The starting design was a nanobody of 116 residues, modelled against a bacterial plasmid maintenance system killer protein. It sat across the target's N-terminal segment and neighbouring helices, using all three CDRs and part of its framework.

Target sequence: MIVSFRHKGLAKLFASGSSPKVAPALHNRCLRILDALDAASAPGGMNFPGFDFHALNGFNPTRYTVHVNGPWCITFEFEGENAARVDLEQYH

Starting nanobody: QLQLVESGGGLVQAGGSMRLSCAASGSSNSNIMGWHRQAPGKQRELVAAIVGENTVYDDSVKGRFTISRDNTKNTVYLQMNSLKVEDTAVYYCARIKSALSSSAYWGQGTQVTVSS

In silico complex, binder last:
Amino acid sequence: MIVSFRHKGLAKLFASGSSPKVAPALHNRCLRILDALDAASAPGGMNFPGFDFHALNGFNPTRYTVHVNGPWCITFEFEGENAARVDLEQYH
Amino acid sequence: QLQLVESGGGLVQAGGSMRLSCAASGSSNSNIMGWHRQAPGKQRELVAAIVGENTVYDDSVKGRFTISRDNTKNTVYLQMNSLKVEDTAVYYCARIKSALSSSAYWGQGTQVTVSS
């Protein structure tokens, strides 16, 4: 289950299906990823084809990433069976 | 069966306060509970929601409305302060199953009328 977000616009998107802080072109892909993340009980449950799921280097606790579209990714941590501190980030 | 029961609506003067309650009966694993409203001739819109540890507010109600939850009672509250005439609407409690498919459980709605 998702228990916390860093990105407030992503939290609104998940709660209502839209967000002024998230580009409309990203909405459906983000929602698909968030639905999968909410259903997952471990980080490995996000390892779907096309998600490019992997751990990020240099974080404690470990942060994971899933590809959204273009330069955008959703990142998160796990606390037990719960996903936490979910963020929407852009490559540089 | 999952049932959502709103209470606390009614008539209030502008500048006043009102508290809505939503009691859920039945079981659900949804982490998302919230309030939506629909004014006459308008689309239903999000007012406030609890998403895990986060609260989400529409910009028009930030600073005036507060959503809270009592997990022991499976109840969500909406405290509405500094009410304006434009807050007049039917307020619906919702529990979101999936935002992608727009799948949610809805209550029957409670009328809030703010008079000037």

Residues are numbered sequentially along each chain, not by an antibody scheme. In CDR1, N31 lay against target M1 and hydrogen-bonded to the backbone of I2, while I32 rested on target F14 and A15. In CDR2, V51 covered target F5, F14 and A15, E53 and N54 bonded to the target backbone at V3 and F5, and V56 met target A11 and K12. Framework L46 leaned on target K12 and S16. From CDR3, S98, A99 and L100 reached target D35, F14 and L31, respectively. All structures and outcomes here were computed rather than measured, with each effect judged by comparing predicted interfaces.

The first round introduced G52L in CDR2 and gave a large predicted loss. The glycine had only grazed target I2 and V3, and with leucine the nanobody could not be placed with confidence. Glycine takes little room and allows unusual backbone angles, and the loop may have depended on either property.

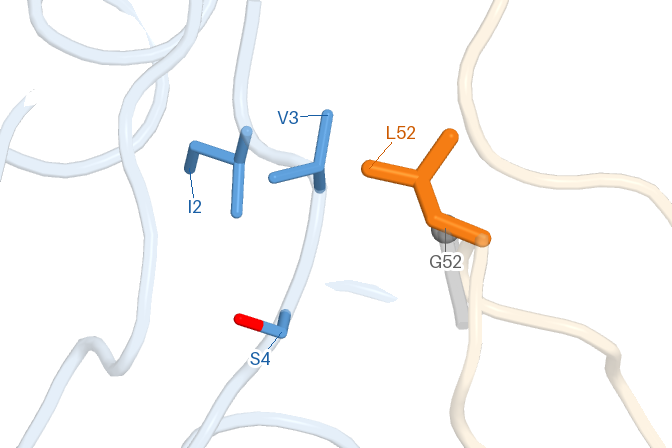
G52L beside target I2, V3 and S4, with the old side chain in gray, the new one in orange and target residues in blue. Here and below, any dashes link polar atoms that lie close in one sampled model; the text goes by what most predictions agree on, which may be fewer bonds.

With N29R in CDR1, computed binding stayed about level. Arginine settled against target M1, which the asparagine had scarcely reached, but binder E53 stopped packing against target V3. The exchange brought no clear benefit, and the starting design remained the current lead.

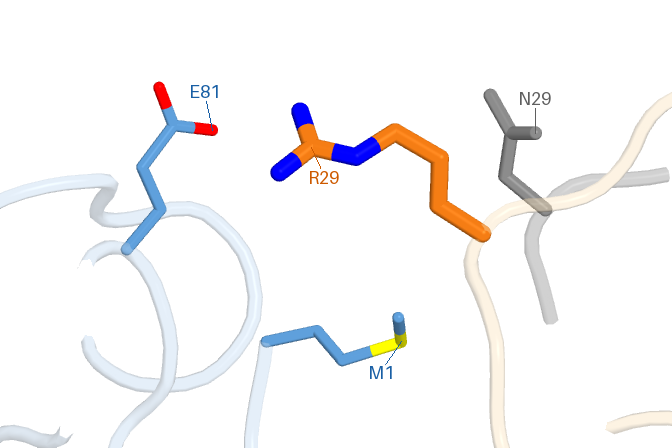
N29R with target M1 and E81.

Round three combined I96R and K97R in CDR3, and the pair was predicted to bind better. Position 96 went from brushing target A15 to brushing A15, S16 and G17, while position 97 had no consistent partner before or after. The clearer changes lay elsewhere: binder N31 gained packing and a hydrogen bond with target D38, binder L100 met target D35, and binder E53 was no longer near the like charge of target E79. A small shift in the pose may have been responsible, though neither mutation could be credited alone. Both were carried forward.

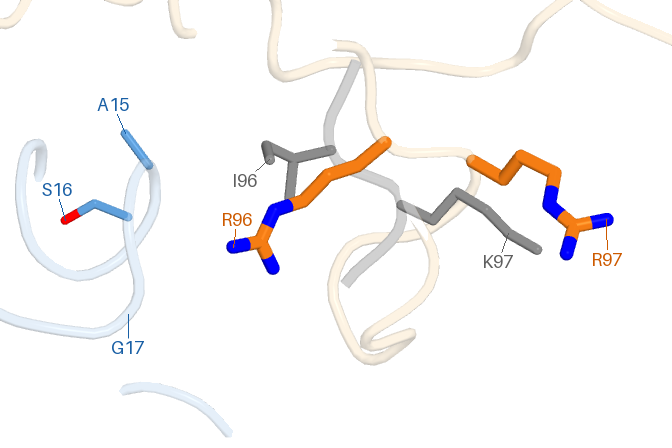
I96R and K97R with target A15, S16 and G17.

R96F then changed one of those positions again, producing a predicted gain. Phenylalanine rested on target A15, where arginine had made only glancing contact, and its nonpolar ring was plausibly a better cover for the alanine methyl group. Binder L46 also reached A15, binder E53 packed against target S4, and the backbone of binder Y57 bonded to target K12. Although N31 let go of target D38 and V51 of target A15, this variant became the current lead.

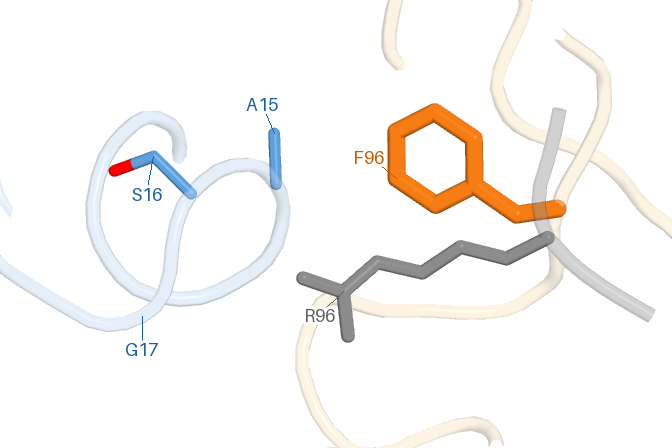
R96F with target A15, S16 and G17.

When A49S and Y57F were made together in CDR2, computed binding went down sharply. Position 49 remained in marginal contact with target A15, but position 57 lost its backbone hydrogen bond to target K12. A salt bridge that the current lead made between framework D59 and target K12 also disappeared, as did the packing of binder L46 on A15. Renewed contacts from N31 to target D38 and V51 to target A15 did not compensate. Because the bond at position 57 involved its backbone, any effect of removing the tyrosine hydroxyl was probably indirect, and A49S may have contributed as well. The pair was dropped.

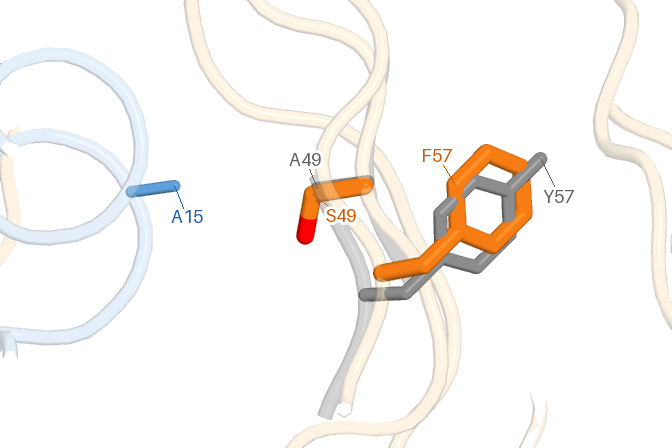
Y57F and A49S with target A15.

In round six, V51F was predicted to bind worse. Valine had lain against target F5 and F14, and phenylalanine kept both while adding A11 and A15. The contacts alone did not explain the loss, but a large rigid ring may have crowded a hydrophobic site that valine already fitted. V51 was retained.

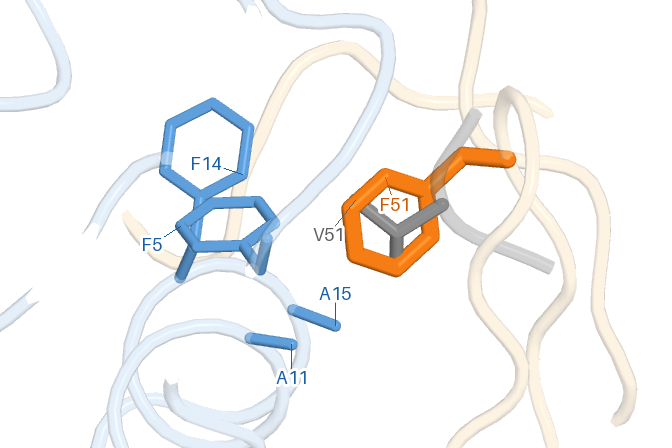
V51F among target F5, A11, F14 and A15.

Pairing V51D with R97H caused a large predicted loss, and no reliable pose emerged. In the current lead, V51 covered target F5 and F14, and R97 had by then formed a salt bridge with target D38. Aspartate would bring a charge against aromatic rings, while a mostly neutral histidine would be a poor substitute in the salt bridge. Either could have mattered, and neither was kept.

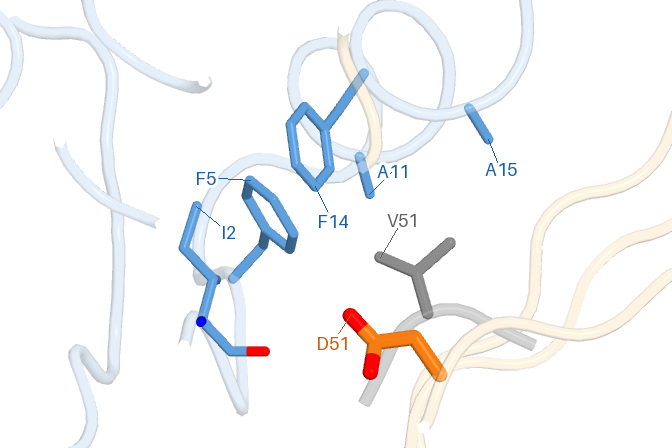
V51D laid onto the earlier design's pose, with target I2, F5, A11, F14 and A15.

Round eight made S30Y in CDR1, and computed binding went up. Neither serine nor tyrosine had a lasting contact with the target. Next door, however, N31 regained its hydrogen bond to target D38, while binder R97 lost its salt bridge to the same residue. The tyrosine may therefore have acted through the conformation of the loop. S30Y joined F96 and R97 in the current lead.

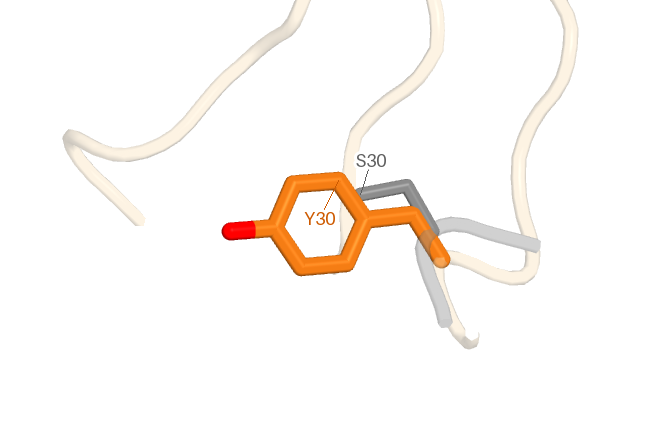
S30Y, with no target residue close enough to be drawn.

The CDR3 mutation A99W was predicted to bind far worse. Alanine had sat against target S16 and made a main-chain hydrogen bond with F14. Tryptophan touched S16 and G17 but lacked that bond. Binder S98 gained packing on target D35, yet L46, D59 and L100 lost their respective contacts with target A15, K12 and D35. The bulky indole probably disturbed the fit well beyond its own position, and alanine stayed.

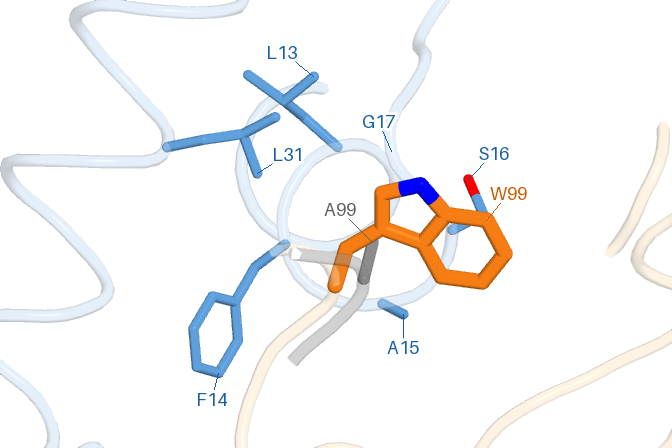
A99W with target L13, F14, A15, S16, G17 and L31.

A large predicted loss followed N54Y in CDR2. Asparagine had both packed against target F5 and bonded to its backbone, whereas tyrosine lay against target K8 and A11. Packing from binder E53 to target S4 and from binder L100 to target D35 also went. The new surface contact apparently could not replace a short polar link to the target's main chain, and the mutation was discarded.

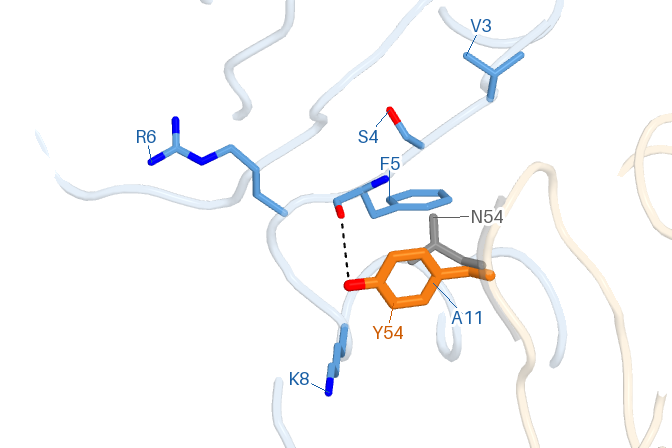
N54Y with target V3, S4, F5, R6, K8 and A11.

In round eleven, N31R lowered computed binding. Arginine preserved the contact with target M1 but made neither of the asparagine's hydrogen bonds, to the I2 backbone and to D38. Binder K62 also came near the like charge of target K21. A positive residue might seem suited to the neighbourhood of D38, but the short reach and bonding geometry of the amide appeared to matter more. N31 was kept.

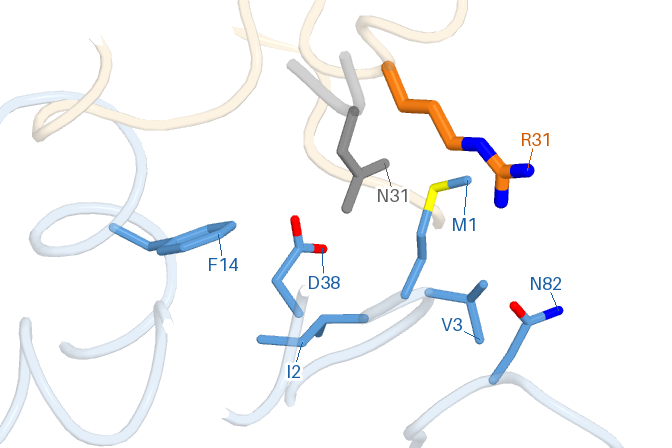
N31R with target M1, I2, V3, F14, D38 and N82.

The combination of N31F and R97H was predicted to bind much worse, leaving the nanobody's placement uncertain. A phenylalanine side chain could not supply the hydrogen bonds to target I2 and D38, while R97 was by now only skimming target F14 and D38. This made position 31 a plausible cause. However, both variants containing R97H had lacked a reliable pose, so the histidine could not be cleared. The current lead was unchanged.

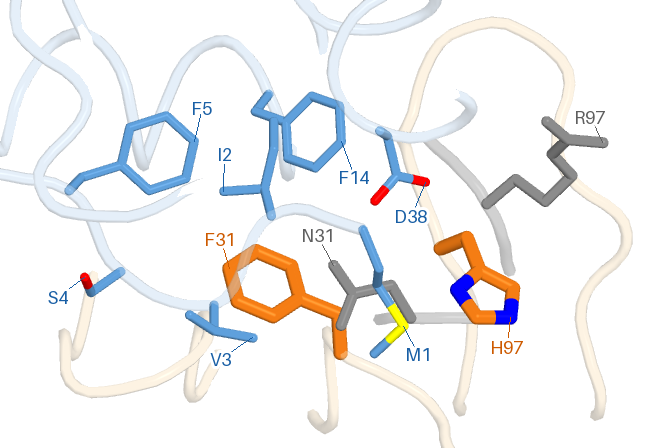
N31F and R97H with target M1, I2, V3, S4, F5, F14 and D38.

N54S and A99V together left predicted binding essentially unchanged. Serine gave up packing on target F5 but kept the bond to its backbone, consistent with that bond being what the tyrosine variant had missed. Valine lost the main-chain bond to target F14 and lay against S16, G17 and L31. Binder Y57 and D59 parted from target K12, and L46 from target A15. Several of these losses had also accompanied A99W, which suggested that they did not by themselves explain its outcome and that bulk mattered, although the two mutations here could have offset each other. Neither was adopted.

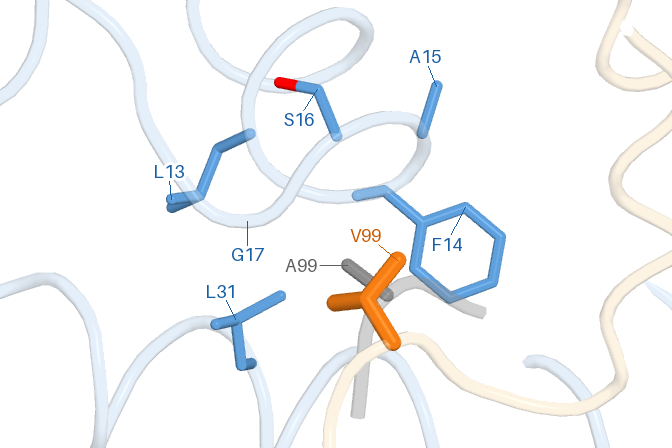
A99V with target L13, F14, A15, S16, G17 and L31.

Round fourteen tested E53V in CDR2, with neither a predicted gain nor a loss. Like glutamate, valine made a main-chain hydrogen bond with target V3 and rested on S4. Since the bond needed no particular side-chain group, the negative charge seemed dispensable. The current lead kept E53.

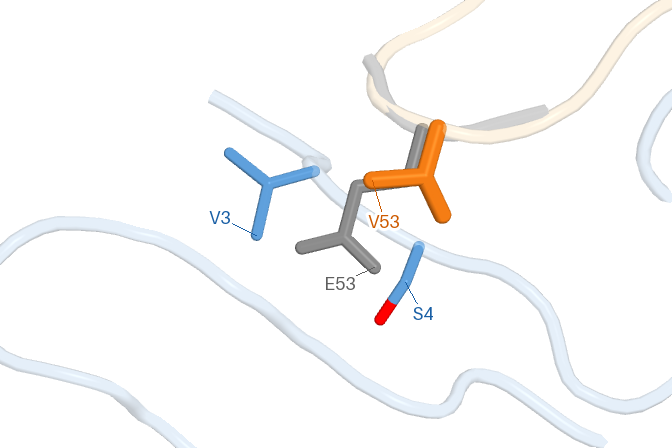
E53V with target V3 and S4.

Computed binding held about steady with F96W. The packing of phenylalanine on target A15 gave way to a hydrogen bond from tryptophan to that residue's backbone, and binder L46 lost its own contact with A15. The indole NH offers a donor that phenylalanine lacks, and the new bond may have balanced the lost packing. F96 remained in place.

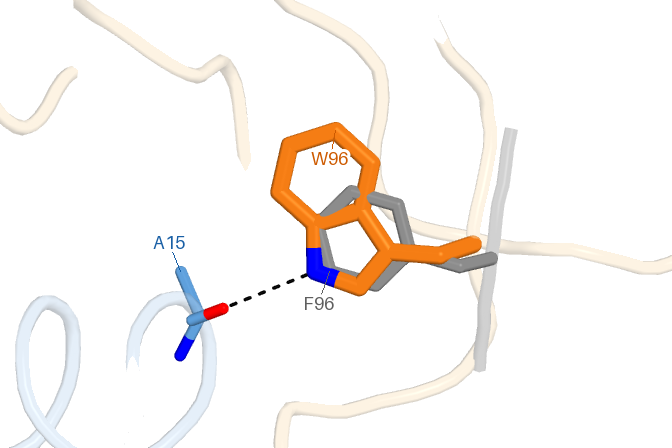
F96W with target A15.

Introducing N31L with V56I brought a steep predicted loss. Isoleucine met target A11 and K12 just as valine had. Leucine, however, traded the asparagine's hydrogen bonds and M1 contact for packing on target I2 and F14. Binder N29 reached target M1 and R97 bridged to target D38, but V51, D59 and L100 lost contacts with target F14, K12 and D35, respectively. Leucine is close to asparagine in size, so lost polarity was a likely cause, although V56I was never tested alone. Both were set aside.

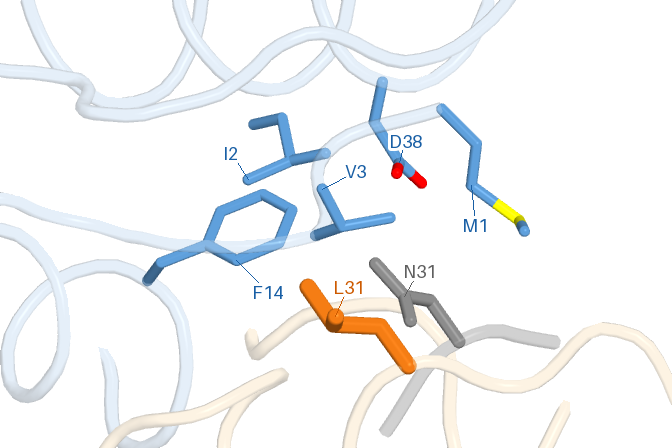
N31L with target M1, I2, V3, F14 and D38.

D58L in CDR2 made no appreciable difference to computed binding. Aspartate had been at the edge of contact with target K12, and leucine found no regular partner. The salt bridge to that lysine came from neighbouring D59, which probably explained why this charge could be spared. The mutation was not carried forward.

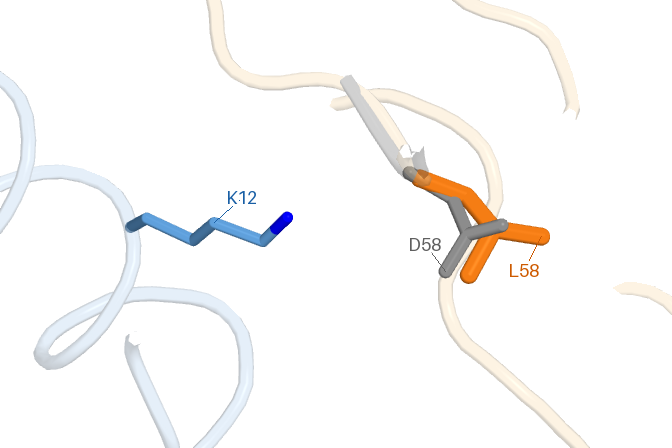
D58L with target K12.

With G52W and E53T, computed binding fell heavily, and the complex could not be modelled with confidence. G52 had lain just beside target I2 and V3, with E53 bonded to the V3 backbone and resting on S4. Because position 53 had accepted valine, which resembles threonine in shape, and G52L alone had been similarly disruptive, the tryptophan was the more likely cause. The pair was rejected.

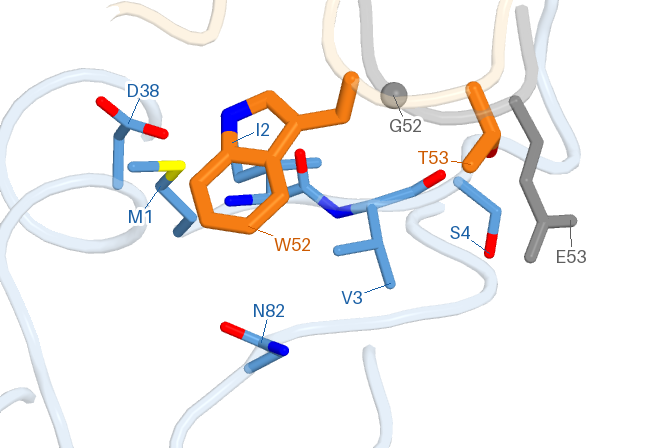
G52W and E53T laid onto the earlier design's pose, with target M1, I2, V3, S4, D38 and N82.

The best design overall was the one reached in round eight, carrying S30Y, I96F and K97R relative to the start. It was predicted to bind far better than the starting nanobody, and its interface was modelled with confidence.

Final nanobody: QLQLVESGGGLVQAGGSMRLSCAASGSSNYNIMGWHRQAPGKQRELVAAIVGENTVYDDSVKGRFTISRDNTKNTVYLQMNSLKVEDTAVYYCARFRSALSSSAYWGQGTQVTVSS

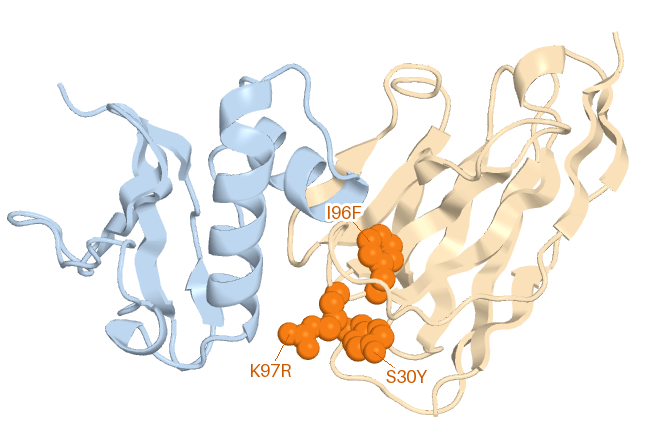
The whole final complex, with the target in pale blue, the binder in pale orange and the side chains that differ from the start as orange spheres.

Taken together, the predictions favored a binder that hydrogen-bonded to the target's N-terminal backbone and covered the adjacent hydrophobic patch of F5, F14 and A15. The polar side was best served by asparagine at binder position 31, linking target I2 and D38, glycine at 52, and a short polar residue at 54, while position 53 worked through its backbone with either glutamate or valine. The patch suited compact aliphatic residues at binder positions 32 and 51, with an aromatic ring at 96 beside target A15. Around this core, L46, V56, Y57 and D59 met the target helix from A11 to S16, and S98, a small residue at 99 and L100 extended the interface from target F14 to L31, R32 and D35. Tyrosine at 30 appeared to help indirectly, whereas the contribution of R97 was never isolated. The predictions argued against bulky side chains at 51, 52, 54 and 99 and against giving up the hydrogen bonds of N31. More tentatively, since these changes were seen only in pairs, they also disfavored a charge at 51, histidine at 97, and A49S together with Y57F.